# A nanobody against the C-terminal surface of a DUF5615 protein

The surface covered by this nanobody lies at the C-terminal end of its target sequence, from a DUF5615 domain-containing protein of the Micromonosporaceae. A helix runs into a loop, followed by a short strand and a tail, placing hydrophobic side chains next to acidic ones. All structures and binding outcomes described here are computational estimates, and none has been measured.

Target sequence: MTGLLLGEMYPPSLAQQLRDAGHDAVAVLDIEVGLASKTDEDVLAWAARNNRCVVTENVADFLRLAHQGAGHAGLILVTRRRFPRTRSGLHRLGKALTDFLSTETPPGRDQILWLPDS

Starting nanobody: QVQLVESGGALVQPGGSLRLSCAASGRTLSTYTVRWYRQAPGKEREWVAYINFRGNYILYEDSVKGRFTISRDDARNTVYLQMNSLKPEDTAVYYCAAGAWEGNIWEWYWGQGTQVTVSS

Structure prediction before any mutation:
């Protein structure tokens, strides 16, 4: 199963929630990952090399990078309005990711998913 | 493009049953996965049930397991949600959503919703 890389706006505890639900997830902010303060371009390139789908609310920058032609290992796009970065919003985000991933293959090479309301 | 219309929502007493329909037009549902969602007043929309395009993989949210049944009838281009043992907390607008990969983008198609009210 393709692993996830949660963008820098998300806490490592969200990655832990996903791992507790049985998904391979790491966060940009995980110390072992070493991506804190890296650019969106660096993050996407790292994710591609490590076969990880990026989860991000930085929609415009990641769509621009995807259109500029370097391949990627998948993108899941999240809106802050639907999933605010409060305790309850992050819990809902984790549940929405788990619900989709339990029923569908995560985005693969050059595929993009806008995460649904849930 | 696929258009979805939900129907069957009604006022019902606790313990009652309803069957919701999600009828598609424009394209067949046979290549789409279908999900039911619901949204109670003042709350966020939540997932309720899932059926894959073949109809042989089905999942339910924990609070509805054993009470709700999702099914599909591709000949009628319709997905159903049979709701038994209804409770006041099931009160919500119910939406169906169809999804599939179209090229490199996952596309979602949503209905307008149907109101279910369970009142004592």
């Amino acid at each position: 199963m393709t692993g996830l890389l949660l963008g820098e706006m998300y806490p490592p505890s969200l990655a832990q929630q996903l791992r507790d639900a049985g998904h391979d997830a790491v966060a940009v902010l995980d110390i072992e990952v070493g991506l804190a303060s890296k650019t969106d371009e660096d993050v996407l390139a790292w994710a591609a090399r490590n076969n990880r789908c990026v989860v991000t609310e930085n929609v415009a920058d990641f769509l621009r990078l995807a259109h500029q032609g370097a391949g990627h290992a998948g993108l899941i796009l999240v809106t802050r309005r639907r999933f605010p970065r409060t305790r309850s919003g992050l819990h809902r985000l984790g549940k929405a990711l788990t619900d989709f991933l339990s029923t569908e293959t995560p985005p693969g090479r050059d595929q993009i998913l806008w995460l649904p309301d849930s | 493009q696929v258009q979805l219309v939900e129907s069957g929502g009604a006022l019902v007493q606790p313990g009652g049953s309803l069957r919701l329909s999600c009828a598609a037009s424009g394209r067949t549902l046979s290549t789409y996965t279908v999900r039911w969602y619901r949204q109670a007043p003042g709350k966020e929309r939540e997932w309720v049930a899932y059926i894959n395009f073949r109809g042989n993989y089905i999942l339910y949210e924990d609070s509805v397991k054993g009470r709700f049944t999702i099914s599909r009838d591709d000949a009628r281009n319709t997905v159903y949600l049979q709701m038994n043992s209804l409770k006041p907390e099931d009160t919500a607008v119910y939406y169906c959503a169809a999804g599939a990969w179209e090229g490199n983008i996952w596309e979602w198609y949503w209905g307008q919703g149907t109101q279910v009210t369970v009142s004592s």

Numbering is sequential along each chain and follows no antibody scheme. In the starting design, binder Thr33, Arg35 and Tyr50 gather around target Thr103 and Glu104, where the helix ends. CDR3 lies along the target strand, pairing with the backbone of Ile112 and setting its own Trp101, Trp106 and Trp108 against the surrounding surface. Framework residues Tyr37 and Glu44 add further contacts.

## CDR3 along the target strand

The Asn104Lys + Trp108Val variant is predicted to bind the target far worse than the starting design. Binder Asn104 originally rests against target Asp110 and Gln111 and pairs with the backbone of Ile112. Binder Trp108 covers target Phe100, Leu113 and Pro116 and hydrogen-bonds to the backbone of Trp114. The variant cannot be placed reliably on the target, and this comparison does not separate the added charge from the lost ring.

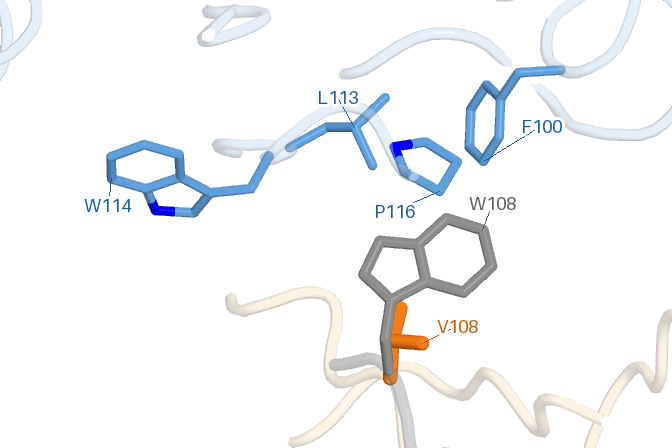
Trp108Val overlaid on the earlier pose, with the old side chain gray, the new one orange, and target Phe100, Leu113, Trp114 and Pro116 blue. In every panel, a dashed line is a polar contact in that particular model; some don't hold up in repeat predictions, and the text doesn't count them.

Under Asn56Asp + Trp108Leu, interaction with the target is expected to be strongly disfavoured relative to the starting design. Binder Asn56, in CDR2, has no stable target contact, but aspartate adds negative charge to a binder facing an acidic patch. Leucine keeps position 108 hydrophobic while giving up the indole and its hydrogen-bond donor. No dependable complex emerges, and either mutation could be responsible.

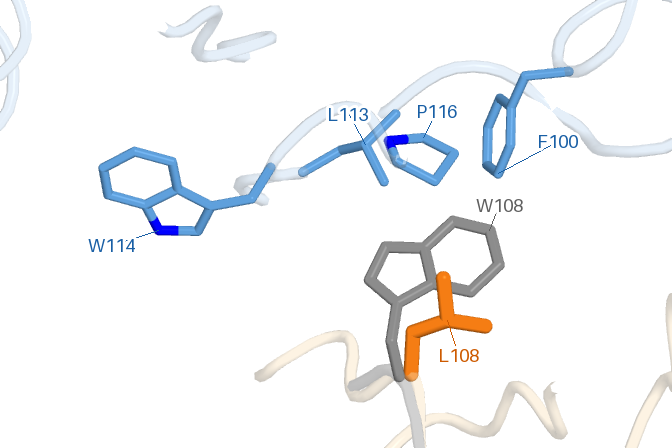
Trp108Leu overlaid on the earlier pose, beside target Phe100, Leu113, Trp114 and Pro116.

According to the prediction, Trp101His makes the starting binder much worse at holding the target. Binder Trp101 spans target Pro107 in the loop and Gln111 and Ile112 in the strand, whereas the histidine variant has no well-defined binding mode. The smaller, more polar ring probably covers too little of this surface.

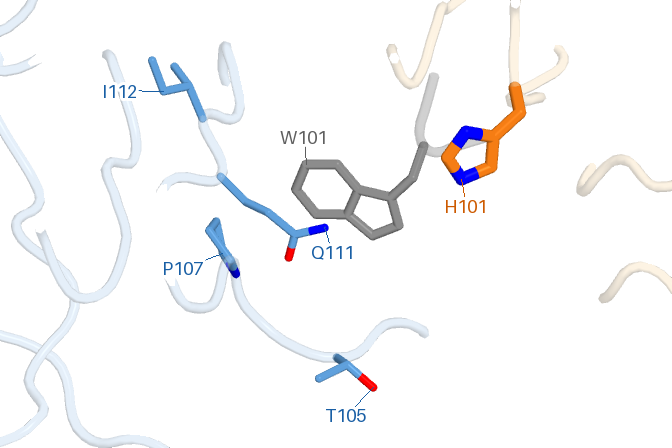
Trp101His overlaid on the earlier pose, beside target Thr105, Pro107, Gln111 and Ile112.

With Trp108Val alone, modelled binding weakens sharply from that of the starting design. The position of the nanobody becomes uncertain, so valine is enough to do this without Asn104Lys. Its short, β-branched side chain may fail to reach toward target Pro116, or may alter the course of the CDR3 backbone.

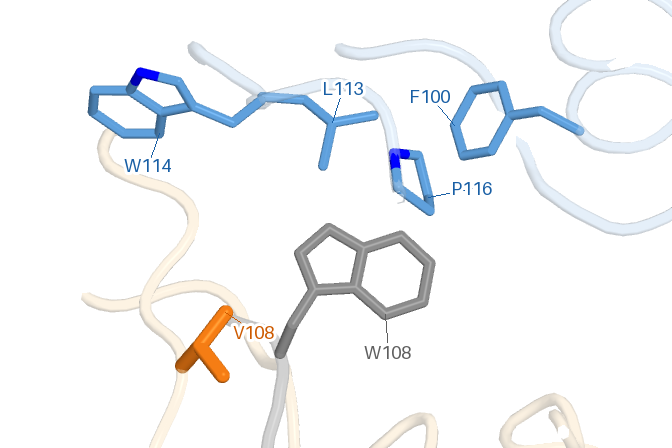
Trp108Val with target Phe100, Leu113, Trp114 and Pro116.

## The end of the target helix

Consider Arg35Lys + Tyr50Phe: relative to the starting design, the computed affinity is greatly lowered. Binder Arg35 forms a salt bridge with target Glu104 and a hydrogen bond to Thr103, while binder Tyr50 lies against Thr103 and hydrogen-bonds to Glu104. Lysine keeps the charge without the flat guanidinium group, and phenylalanine keeps the ring without the hydroxyl. The absence of a reliable complex suggests that hydrogen-bond geometry matters here, although neither mutation is isolated.

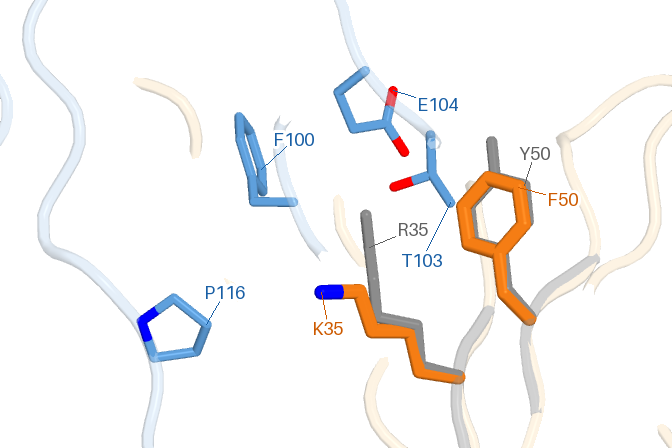
Arg35Lys + Tyr50Phe overlaid on the earlier pose, beside target Phe100, Thr103, Glu104 and Pro116.

For Tyr50Asn, the predicted verdict is a severely impaired binder compared with the start. The variant finds no convincing placement. Asparagine can donate hydrogen bonds, but it is probably too short to reach target Glu104 as tyrosine does, and it has no ring to lay against Thr103.

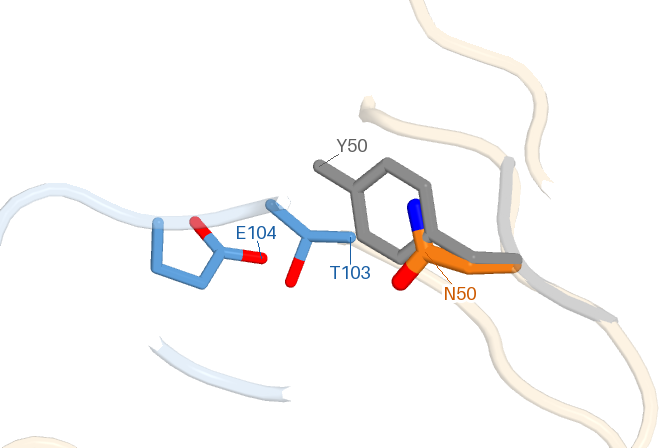
Tyr50Asn overlaid on the earlier pose, beside target Thr103 and Glu104.

The Thr33Ser + Glu107Tyr variant is predicted to bind the target far better than the starting design, and it becomes the best design so far. Binder Ser33 keeps threonine's hydrogen bond to target Glu104, and binder residue 107 has no stable contact before or after. The gains appear elsewhere, as hydrogen bonds from binder Trp101 to the backbone of target Thr105, from the backbone of binder Gly103 to target Gln111, and from binder Arg45 to target Ser118. Packing is lost between binder Glu44 and target Arg92, and between binder Trp108 and target Leu113.

Removing a methyl group may let the interface settle more closely, and removing a negative charge may ease the approach to an acidic surface. This comparison cannot apportion the credit, and both mutations are carried forward.

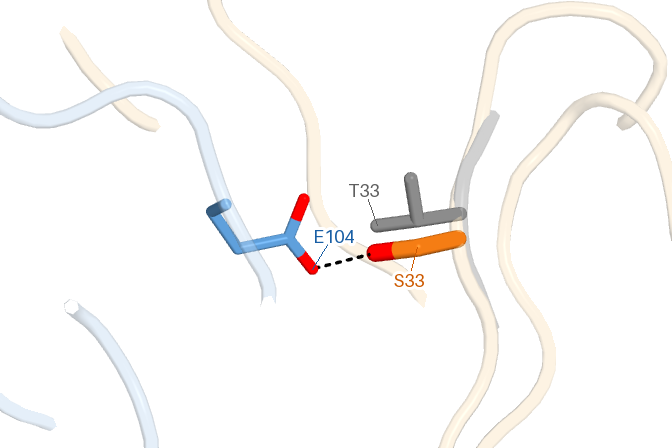
Thr33Ser with target Glu104.

Under Ser33Ala + Arg35Trp, the computed interaction is heavily disfavoured relative to the best design so far. Alanine removes the hydroxyl that bonds to target Glu104, and tryptophan replaces that glutamate's salt-bridge partner with a bulky neutral ring. The binding mode becomes uncertain, plausibly because the carboxylate is left short of polar partners.

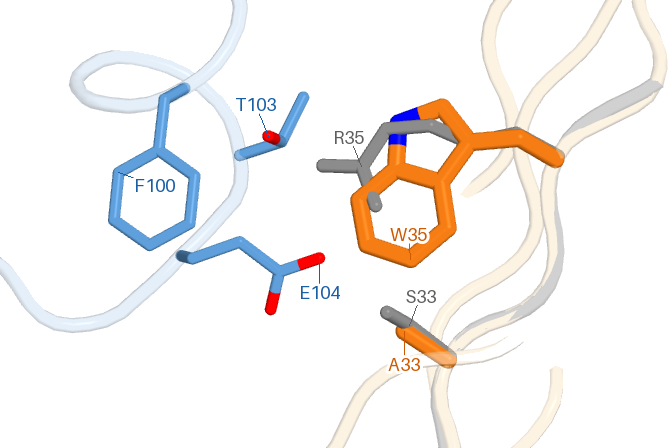
Ser33Ala + Arg35Trp overlaid on the earlier pose, beside target Phe100, Thr103 and Glu104.

## Between the helix and the strand

According to the prediction, Asn104Trp + Trp106Glu leaves the binder far less able to hold the target than the best design so far. Both original residues pair with the backbone of target Ile112, and binder Trp106 also lies against target Phe100, Glu104 and Leu113. The variant gives no trustworthy complex. Glutamate would bring a negative charge to a largely nonpolar site beside another carboxylate, and the new tryptophan might crowd target Asp110 and Gln111.

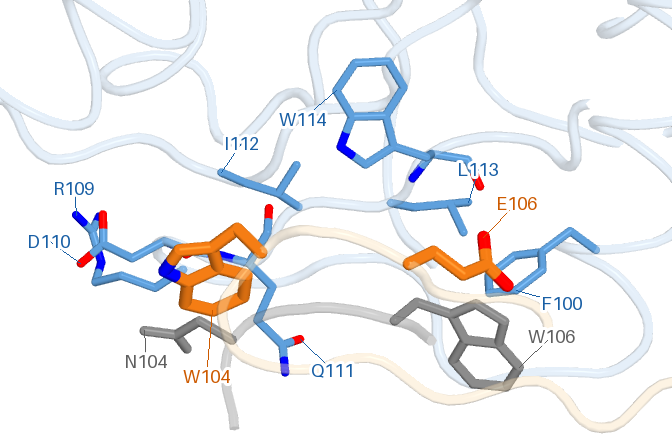
Asn104Trp + Trp106Glu overlaid on the earlier pose, beside target Phe100 and the stretch from Arg109 to Trp114.

With Trp106His, predicted binding falls far below that of the best design so far. Histidine could in principle keep the backbone pairing with target Ile112, yet the nanobody is no longer placed with confidence. This single mutation points to the side chain itself, whose broad indole is probably needed to cover target Phe100 and Leu113.

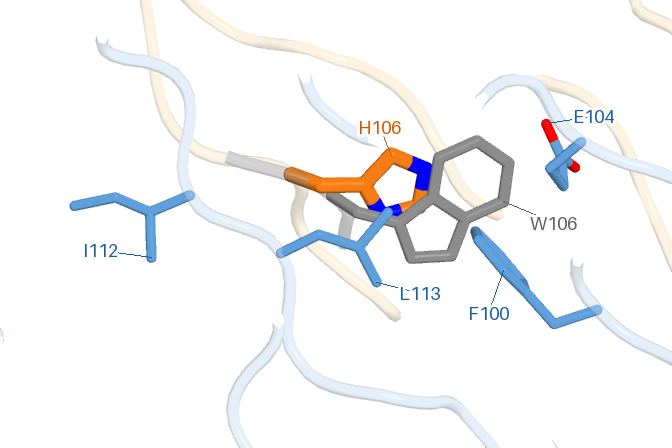
Trp106His with target Phe100, Glu104, Ile112 and Leu113.

Consider Trp106Leu + Tyr107Asn: against the best design so far, the expected affinity is much lower. Leucine offers target Phe100 and Leu113 a nonpolar partner, but a smaller one with no flat face, and no clear binding mode results. Hydrophobicity alone may be insufficient, although replacing binder Tyr107, which has no stable target contact, could also disturb CDR3.

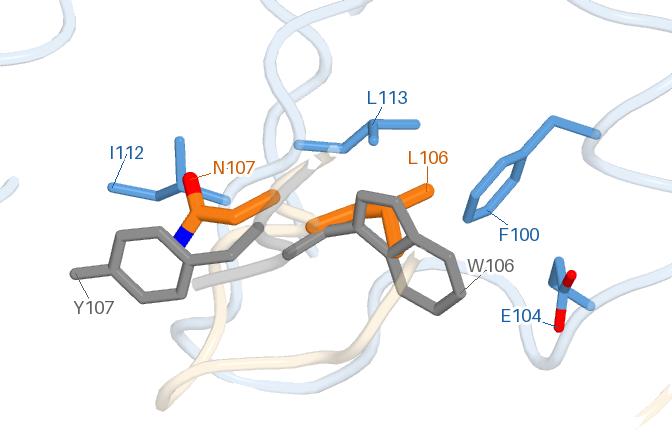
Trp106Leu + Tyr107Asn overlaid on the earlier pose, beside target Phe100, Glu104, Ile112 and Leu113.

For Asn104Arg + Trp106Arg, the computed verdict is a binder greatly impaired relative to the best design so far. The original residues touch target Asp110 and Glu104 respectively, so positive charges might seem complementary. The complex is nevertheless poorly defined, suggesting that any such attraction fails to make up for the tryptophan's nonpolar packing.

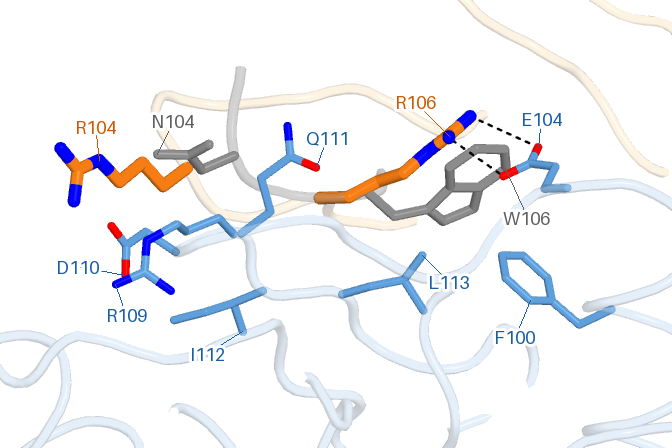
Asn104Arg + Trp106Arg with target Phe100, Glu104 and the stretch from Arg109 to Leu113.

## CDR1 and CDR2 around target Thr103 and Glu104

The Ser33Gly variant is predicted to bind the target much worse than the best design so far. The hydrogen bond to target Glu104 disappears, and glycine only grazes that residue. New packing of binder Trp47, Trp108 and Trp110 against target Asp99, Leu113 and Pro116, respectively, does not compensate. The missing hydroxyl is the likeliest cause, though greater backbone flexibility may contribute.

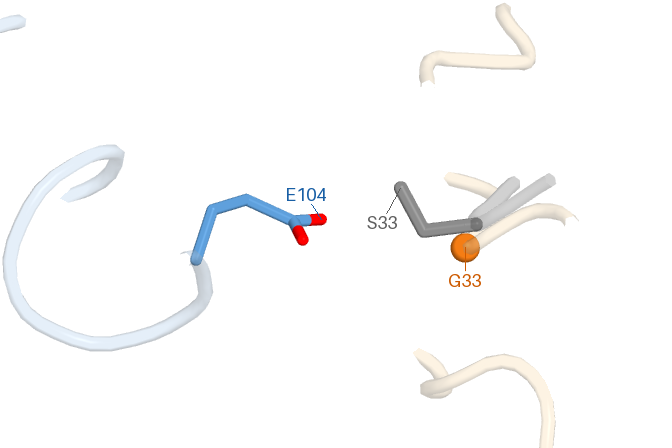
Ser33Gly with target Glu104.

Under Leu59Gln, interaction with the target is expected to be essentially unaffected, and the best design so far is retained. Binder Leu59 only brushes target Thr103, and glutamine makes no lasting contact. Binder Glu44 and Trp108 regain their packing against target Arg92 and Leu113, while binder Arg45 and Trp110 lose contacts with target Ser118. Position 59 appears peripheral enough to accept either side chain.

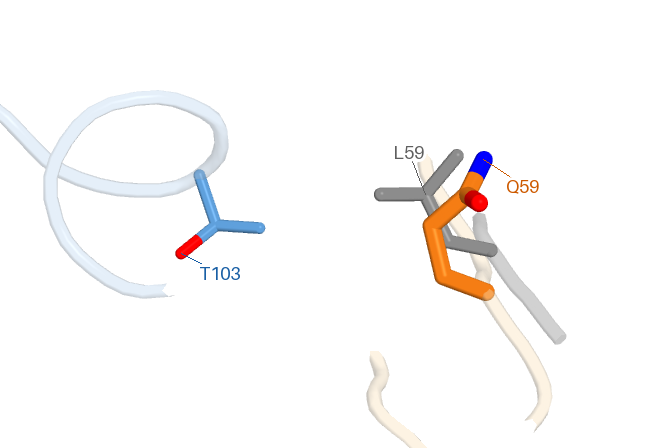
Leu59Gln with target Thr103.

According to the prediction, Ser33Lys + Arg35His makes the best design so far much worse at holding the target. Serine's hydrogen bond and arginine's salt bridge both engage target Glu104, and without these residues no reliable arrangement is found. Lysine restores a positive charge nearby, but it may be too long for the site, while histidine is shorter than arginine and mostly neutral.

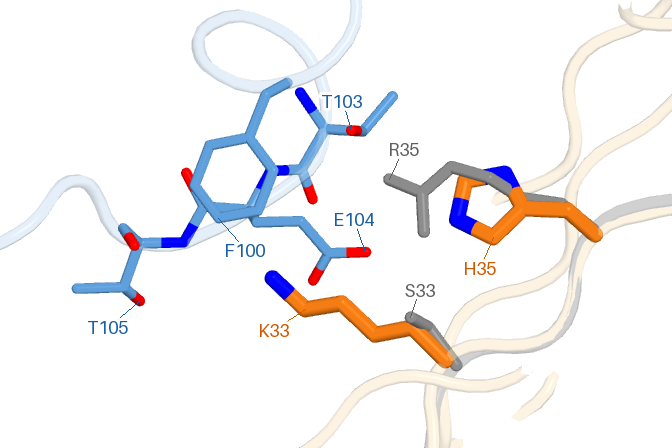
Ser33Lys + Arg35His overlaid on the earlier pose, beside target Phe100, Thr103, Glu104 and Thr105.

With Ser33Thr, modelled binding weakens greatly from that of the best design so far. The restored threonine makes only glancing contact with target Glu104, and binder Arg35 no longer packs against that glutamate. The hydrogen bonds from binder Trp101 and Gly103 to target Thr105 and Gln111 vanish, while binder Glu44 and Trp108 recover their starting contacts with target Arg92 and Leu113.

Because binder Tyr107 remains, this reversion isolates the value of Ser33 in that background. Threonine can bond to the glutamate, as it does in the starting design, but its methyl group appears to hinder the seating that serine allows.

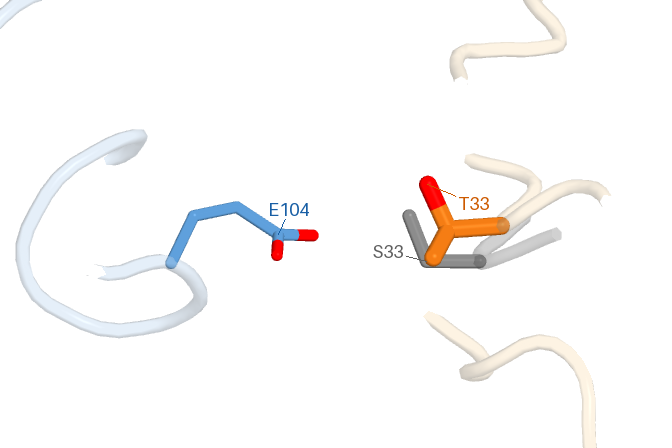
Ser33Thr with target Glu104.

## The target tail and the flank of the helix

Consider Trp106Arg + Trp108Thr: the predicted affinity is far lower than that of the best design so far. Together these tryptophans cover target Phe100, Leu113 and Pro116, and their charged and polar replacements yield no credible complex. The result agrees with the other variants that replace binder Trp106, so it says little about threonine at position 108.

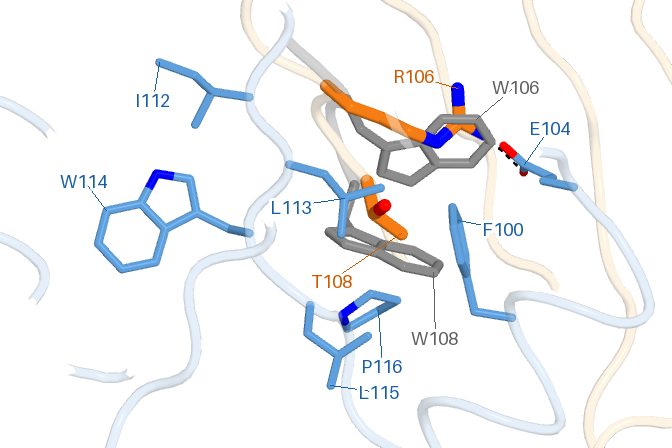
Trp106Arg + Trp108Thr with target Phe100, Glu104 and the stretch from Ile112 to Pro116.

For Trp108Leu, the predicted verdict is an improved binder, which replaces the best design so far. Tryptophan's packing against target Phe100 and Pro116 and its hydrogen bond to the Trp114 backbone give way to a light touch on Pro116. Binder Trp101 now reaches target Leu113. Meanwhile, binder Glu44 loses its salt bridge to target Arg82, binder Arg45 its hydrogen bond to target Ser118, and binder Tyr50 its packing against target Glu104.

Leucine may let CDR3 settle better on the strand, but the contacts do not clearly explain the gain. The same mutation fares badly alongside Asn56Asp in the starting design, which implicates either that aspartate or the absence of binder Ser33 and Tyr107.

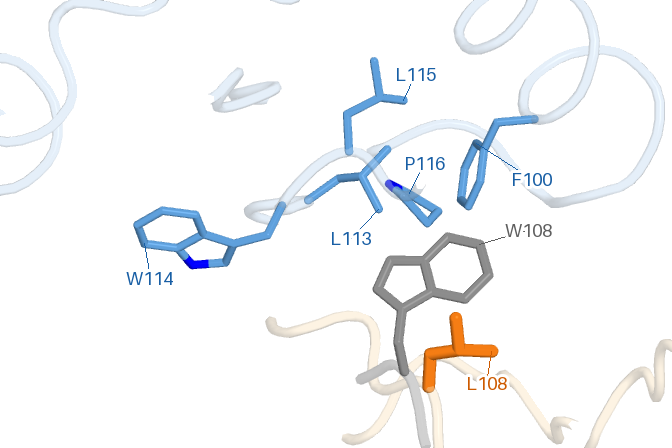
Trp108Leu with target Phe100, Leu113, Trp114, Leu115 and Pro116.

The Tyr57Trp variant is predicted to bind the target far worse than the best design so far, which now carries Leu108. Binder Tyr57, in CDR2, only skims target Ser102 and Thr103, yet its replacement leaves the binding mode unresolved. Such light contacts do not account for so large an effect, though the bigger ring may crowd the helix or reshape CDR2.

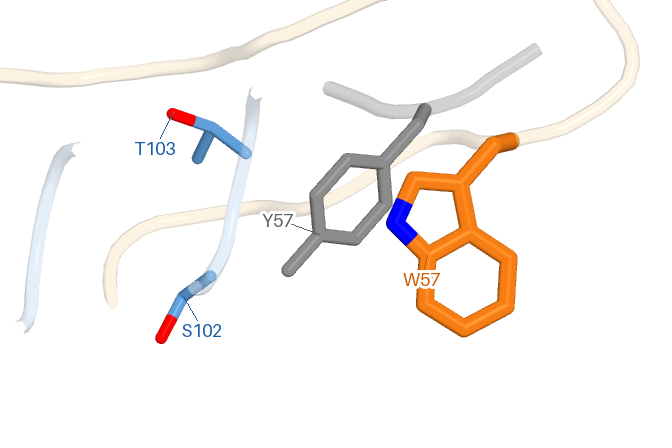
Tyr57Trp overlaid on the earlier pose, beside target Ser102 and Thr103.

## The interface as a whole

The best design overall carries Thr33Ser + Glu107Tyr + Trp108Leu. Its interface is modelled with confidence, and it is predicted to bind far better than the starting nanobody.

Final nanobody: QVQLVESGGALVQPGGSLRLSCAASGRTLSTYSVRWYRQAPGKEREWVAYINFRGNYILYEDSVKGRFTISRDDARNTVYLQMNSLKPEDTAVYYCAAGAWEGNIWYLYWGQGTQVTVSS

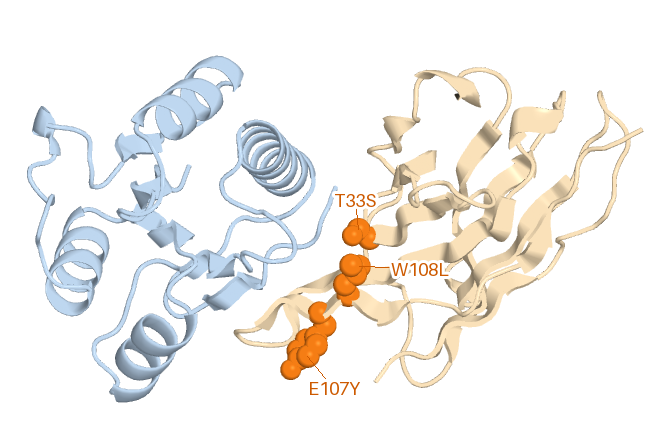
The whole final complex, with the target pale blue, the binder pale orange and the side chains that differ from the start as orange spheres.

At the end of the target helix, the predictions favour closely fitted polar partners. Binder Ser33 hydrogen-bonds to target Glu104 and is preferred to both glycine and threonine. Binder Arg35 supplies the salt bridge to that glutamate and a hydrogen bond to target Thr103, although it is only ever replaced together with another residue. Binder Tyr50 offers a ring to pack against target Thr103 and a hydroxyl to bond with its backbone.

Along the strand, the predictions favour backbone hydrogen bonds from binder Gly103, Asn104 and Trp106 to target Gln111 and Ile112, flanked by large aromatic side chains. Binder Trp101 covers target Pro107 and the strand, while binder Trp106 bridges target Phe100 and Leu113. Histidine substitutes for neither.

Toward the edge, binder position 59 accepts leucine or glutamine, and Tyr107 is retained without a separately established role. Position 108 does better with leucine than tryptophan once Ser33 and Tyr107 are present, whereas valine is strongly disfavoured in the starting design. The predictions argue against removing the polar partners of target Glu104, placing smaller or charged residues at binder position 106, and enlarging binder Tyr57 to tryptophan.